# Fitting a minibinder to a plasmid stabilization protein

An arginine stood out on the target, a plasmid stabilization protein from Alphaproteobacteria. With a long stem suited to nonpolar packing and a charged tip able to donate hydrogen bonds, it lay against a loop, two helices and the tail of a 71-residue minibinder.

Target sequence: MIVAFSPRSARDLEALADYIARDNPQRALSFIAELRDACMGLAEFPDRFPLSRVGREGTRQRIFGQYAIIYRVEGQTVRILQVIHAARLA

Starting binder: MTKEELEKEFDKKLEEFKEFEEKFDNPSFGFLLAIGLKILFKVLNNESNSPEKKLEALEEFEKLIEKFKKQ

Backbone model:
């Protein structure tokens, strides 16, 4: 399976990384690396994480640190739709 | 680390990024590396950052590149 980022999720990630980098550039860089690993991991068993109330029916969420990766399986593509602060799921 | 040495290291990382981006056929992941490069550039160009902070950012960016090379 292929993992792809939507335009919205790419903007989310850039904004998050920029925000973190204001105070801690090294953490912003490590955040990017950790996020890449978490997203790559969705190519294996993408249905193992719960359905999300965010977005359309069939959208799933994976908690990653303080964030939630919102994604959907579309054929052979796992599409990353949003990356939001996990508190927004409460 | 001198300013000249930092500039040489930045040029090396930029060249590595160009080579990797050219070989990497998944543009969605390439944007993550571009974000990292932008952050590194800002750190290196901020004169209030210590040489130690600049070196730490270079080391973190090197780790990031290595993760993308292992795909």
């Amino acid at each position: 399976m292929i993992v792809a980022f939507s335009p919205r999720s790419a903007r989310d990630l850039e904004a998050l990384a920029d925000y973190i980098a204001r105070d801690n550039p090294q953490r912003a860089l490590s955040f990017i690396a950790e996020l890449r690993d978490a997203c790559m991991g969705l190519a294996e068993f993408p249905d193992r994480f719960p359905l999300s109330r965010v977005g359309r029916e069939g959208t799933r969420q994976r908690i990653f640190g303080q964030y939630a990766i919102i994604y959907r399986v579309e054929g052979q593509t796992v599409r990353i739709l949003q990356v939001i602060h996990a508190a927004r799921l409460a | 680390m001198t300013k000249e040495e930092l500039e040489k290291e930045f040029d090396k990382k930029l060249e590595e990024f160009k080579e990797f981006e050219e070989k990497f056929d998944n543009p969605s992941f390439g944007f993550l590396l571009a974000i990292g490069l932008k952050i590194l550039f800002k750190v290196l160009n901020n004169e209030s950052n210590s040489p130690e902070k600049k070196l730490e950012a270079l080391e973190e960016f090197e780790k990031l590149i290595e993760k993308f090379k292992k795909q």

All structures and binding effects described here were computed rather than measured.

The arginine was target R36, on a helical surface that also offered nonpolar P25, L29 and I32 and acidic E14, D18 and D37. Each candidate carried one binder edit and was compared with the reference, the best design up to that point.

## Around the target's arginine

F68->H was disfavored by the calculation. On binder helix 3, the phenylalanine had rested against target R36, whereas the smaller, more polar histidine only grazed it. The cost may have come from placing a polar ring where a nonpolar one had been.

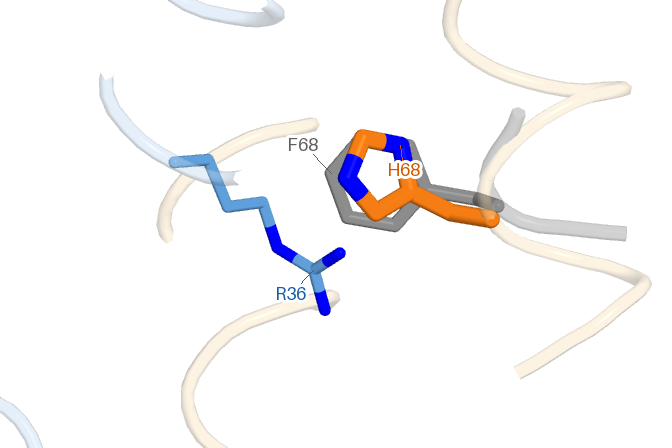
Binder edit F68->H beside target R36, with the old side chain gray, the new one orange and target residues blue. Throughout, dashed lines are the polar contacts of just the one model drawn; some don't hold up in repeat predictions, and the text doesn't count them.

L32->V, on binder helix 2, was predicted to diminish binding. Leucine had reached target I32 and R36, but valine reached only I32. Nearby, binder I35 gained target L13, while binder I39 and F61 lost target A17 and L29, respectively. Valine was probably too short to fill the space.

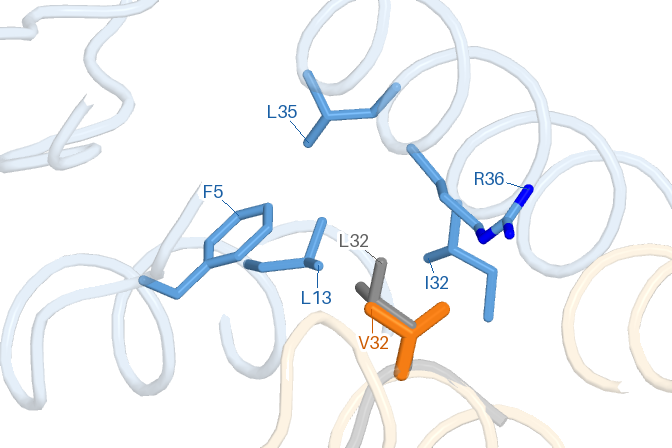
Binder edit L32->V among target F5, L13, I32, L35 and R36.

## Along binder helix 3

The A57->Y candidate came out behind in the prediction. Alanine had only brushed target Q26 and L29. Tyrosine lay against both and against target P25, but binder K53 lost its own contact with that proline, suggesting that the ring crowded its neighbors.

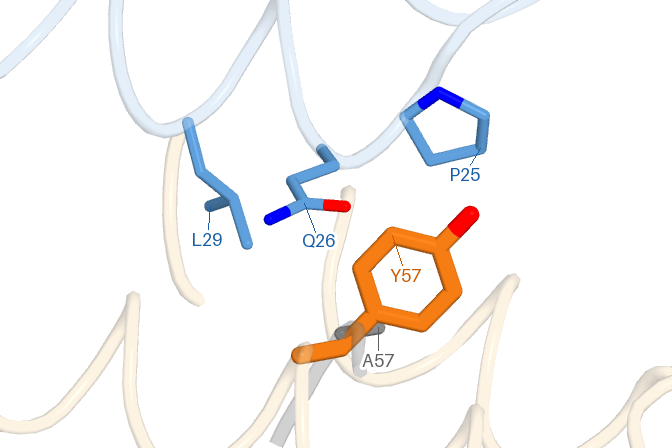
Binder edit A57->Y facing target P25, Q26 and L29.

K67->R left predicted binding about the same, and the reference kept its lysine. Arginine preserved the salt bridge to target D37 and the contact with A33, while giving up packing against D37 and a backbone hydrogen bond with R36. Retaining the charge seemed sufficient in this setting.

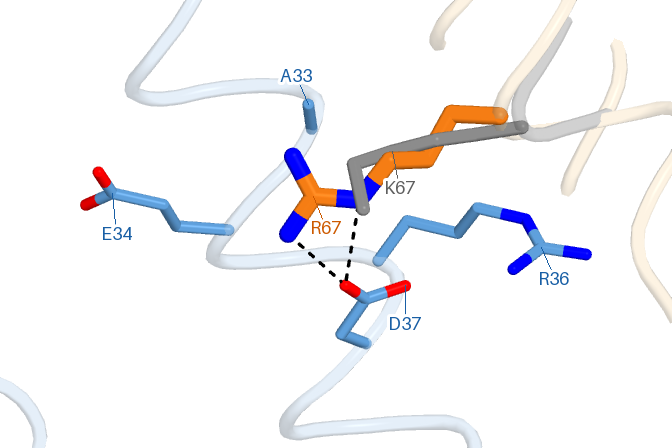
Binder edit K67->R near target A33, E34, R36 and D37.

With K53->L, the binder was predicted to bind more weakly. Lysine had leaned on target P25, whereas leucine met target Q26 instead. Lysine's flexible stem and charged tip may have suited this edge of the site better than a branched hydrocarbon.

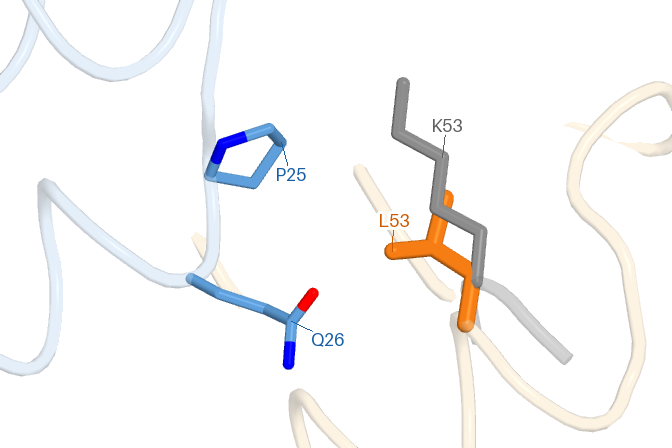
Binder edit K53->L beside target P25 and Q26.

## The target helix from Q26 to R36

F61->I was predicted to be damaging. The ring on binder helix 3 had covered target L29, which isoleucine scarcely reached. Binder K42 gained a salt bridge to target D18 and binder K67 lost packing against target D37, but the shorter nonpolar reach offered the simplest explanation.

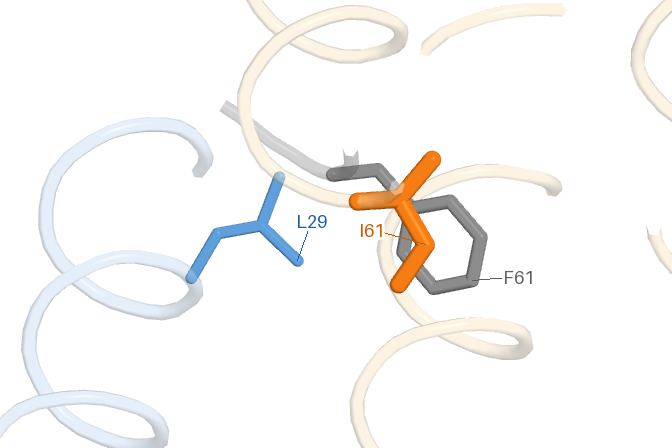
Binder edit F61->I opposite target L29.

The calculation strongly disfavored L32->R. Leucine had nestled against target I32 and R36, but the edited binder could not be placed reliably, leaving no new contacts to interpret. Plausibly, a positive charge was hard to bury in a nonpolar patch beside the target's own arginine.

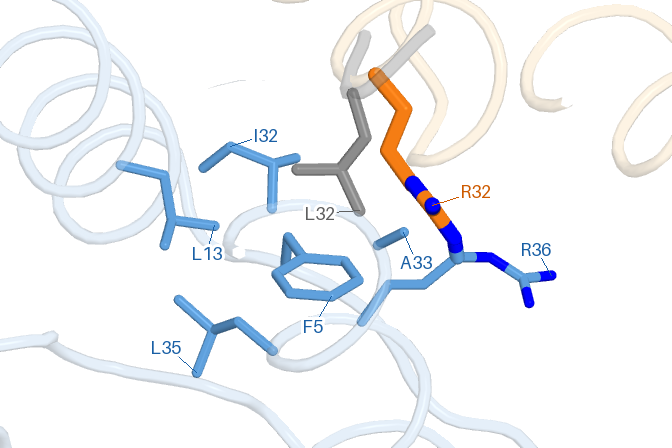
Binder edit L32->R with target F5, L13, I32, A33, L35 and R36.

E60->K made little difference to the prediction and was not kept. Glutamate on helix 3 had touched target Q26 and L29. Lysine retained only L29, and binder I39 lost target A17. Since the charge could be reversed, the hydrocarbon stem common to both side chains may have mattered more.

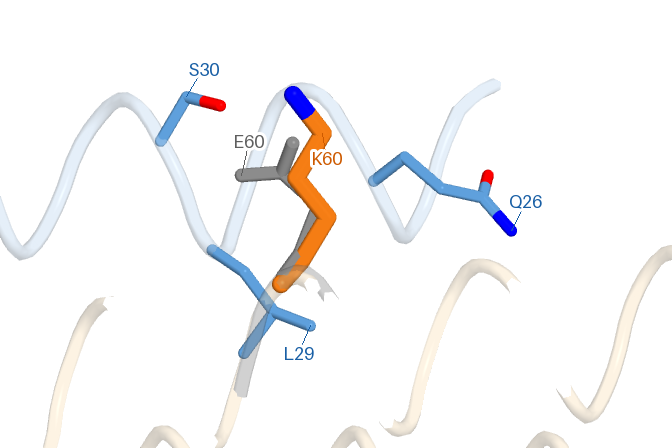
Binder edit E60->K near target Q26, L29 and S30.

F68->L was predicted to be tolerated, with no gain to justify a new reference. Leucine gave up target R36 and found no stable partner, while binder I35 picked up target L13. Taken with the histidine result, this suggested that nonpolar character at position 68 counted for more than touching the arginine.

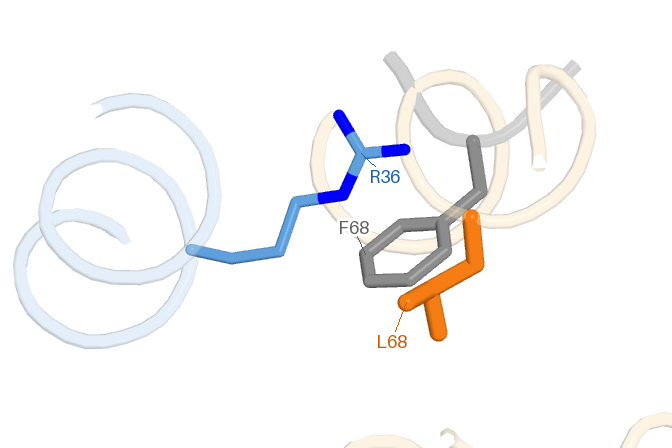
Binder edit F68->L beside target R36.

## Binder helix 2 between the target's helices

I35->L was predicted to boost binding greatly, and this candidate became the reference. Isoleucine had contacted target E14 and I32. Leucine kept both and added L13 and A17. The two side chains are the same size, but leucine branches farther from the backbone, which probably fitted the groove better and also suits a helix.

Other shifts may have contributed. Binder S28 gained target V3, binder F29 gained target C39, and binder I39 traded target A21 for A28. Meanwhile, binder L32 lost target I32, and binder K38 lost its salt bridge to target D18.

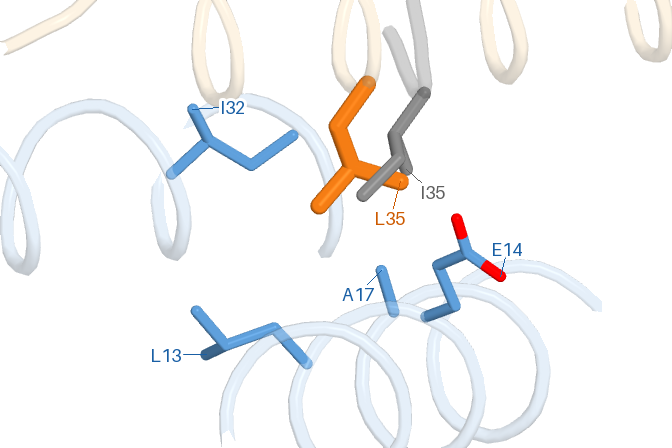
Binder edit I35->L among target L13, E14, A17 and I32.

## Beside target D37

Tried on the new reference, K67->R came out behind in the prediction. Arginine again held target A33 and the D37 salt bridge, but lost the backbone hydrogen bond with R36. Here lysine had also packed against R36, so there may have been more to lose than before.

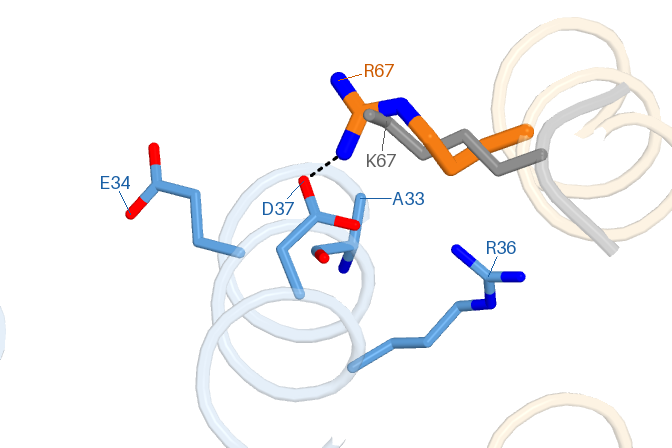
Binder edit K67->R alongside target A33, E34, R36 and D37.

## Binder helix 2 and the preceding loop

The I39->V candidate was predicted to bind more tightly and became the reference, with I35->L retained. Isoleucine had touched target A17, A28 and L29, whereas valine touched only L29, and binder L35 lost target A17. However, binder A57 now met target P25, and binder E60 formed a hydrogen bond to target Q26. Trimming helix 2 may have let helix 3 settle more snugly.

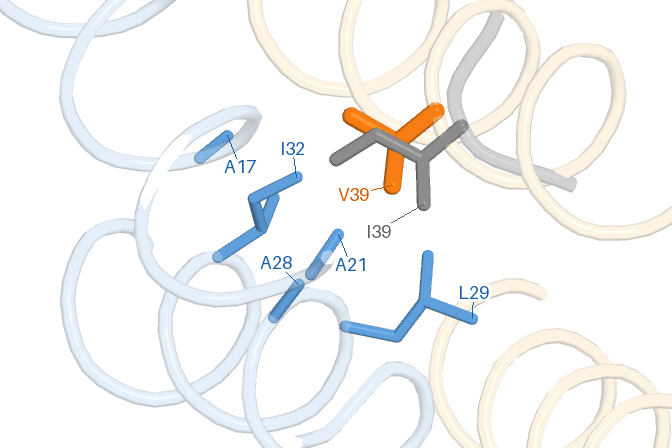
Binder edit I39->V among target A17, A21, A28, L29 and I32.

F29->Q, in the binder loop, came out level in the prediction and was not carried forward. Phenylalanine had lain across target R36, C39 and M40. Glutamine kept M40 and hydrogen-bonded to R36. That bond perhaps offset the lost packing, which included binder L32 against target L35 and binder K67 against target R36.

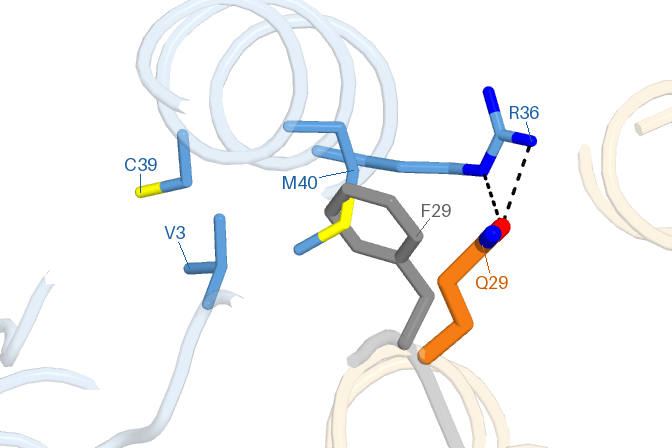
Binder edit F29->Q near target V3, R36, C39 and M40.

## The rim at target P25 and Q26

V43->L, on helix 2, was predicted to be highly damaging. Both side chains contacted target P25, and binder L35 regained target A17. Yet binder A57 lost P25, and binder E60 lost its hydrogen bond to target Q26 and its contact with target S30. The larger residue probably wedged helix 3 away.

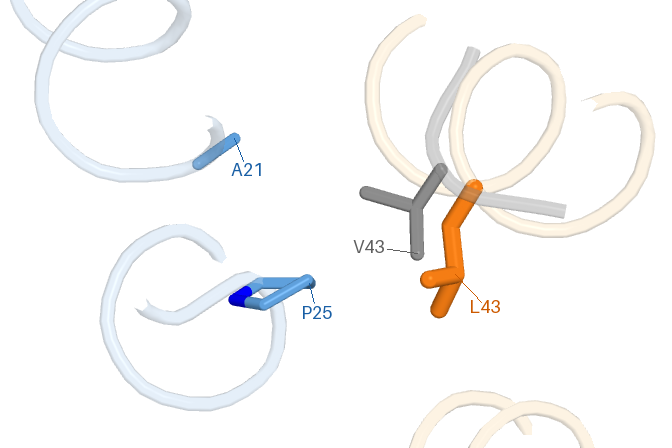
Binder edit V43->L facing target A21 and P25.

The calculation disfavored E56->G. Glutamate had rested on target Q26, which glycine hardly reached. The contact between binder A57 and target P25 also disappeared, as did binder E60's hydrogen bond to Q26. Besides removing a side chain, glycine may have loosened helix 3.

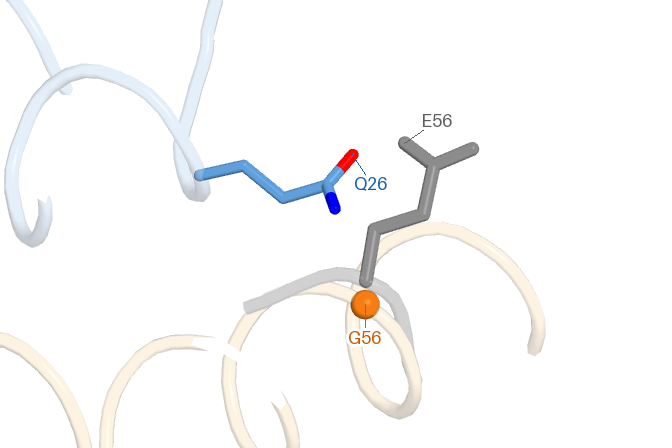
Binder edit E56->G beside target Q26.

K53->F fell far behind in the prediction. In this reference, lysine only skimmed target D23 and P25, whereas phenylalanine pressed against the proline. New contacts appeared, including a salt bridge from binder K38 to target D18 and a hydrogen bond from binder E56 to target Q26. But binder A57 and E60 lost the same contacts as with V43->L, again suggesting that bulk near the proline unseated helix 3.

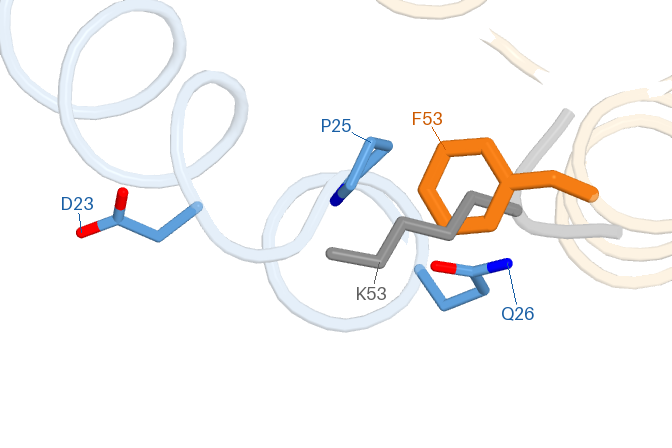
Binder edit K53->F near target D23, P25 and Q26.

## The whole interface

The best design combined I35->L and I39->V. It came out far ahead of the start in the prediction, with a confidently modelled interface.

Final binder: MTKEELEKEFDKKLEEFKEFEEKFDNPSFGFLLALGLKVLFKVLNNESNSPEKKLEALEEFEKLIEKFKKQ

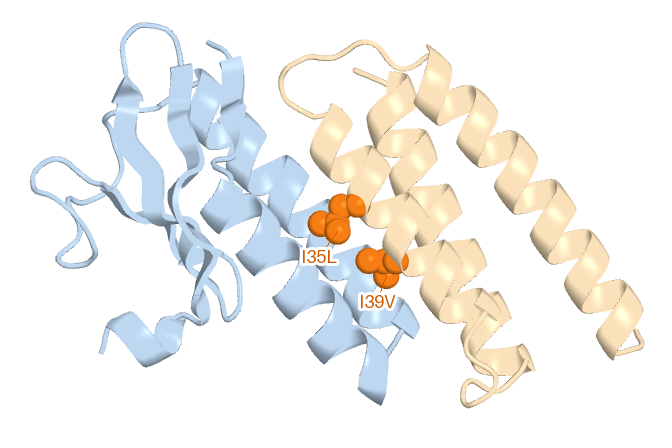
The final complex, with the target pale blue, the binder pale orange and the side chains changed by I35->L and I39->V as orange spheres.

The predictions favored a closely fitted nonpolar center on the binder: leucine at 35 spanning the target's helices, leucine at 32 beside target R36, and compact valine at 39 with phenylalanine at 61 against target L29. At the rim, they favored small residues at binder positions 43 and 57, lysine at 53 and glutamate at 56. Lysine was the safer choice at 67, opposite target D37.

There was more freedom at binder position 29 (phenylalanine or glutamine), 60 (glutamate or lysine) and 68 (phenylalanine or leucine, though not histidine). The predictions argued against shortening or charging position 32, removing the ring at 61, placing glycine at 56, and crowding target P25 with bulky hydrophobic side chains.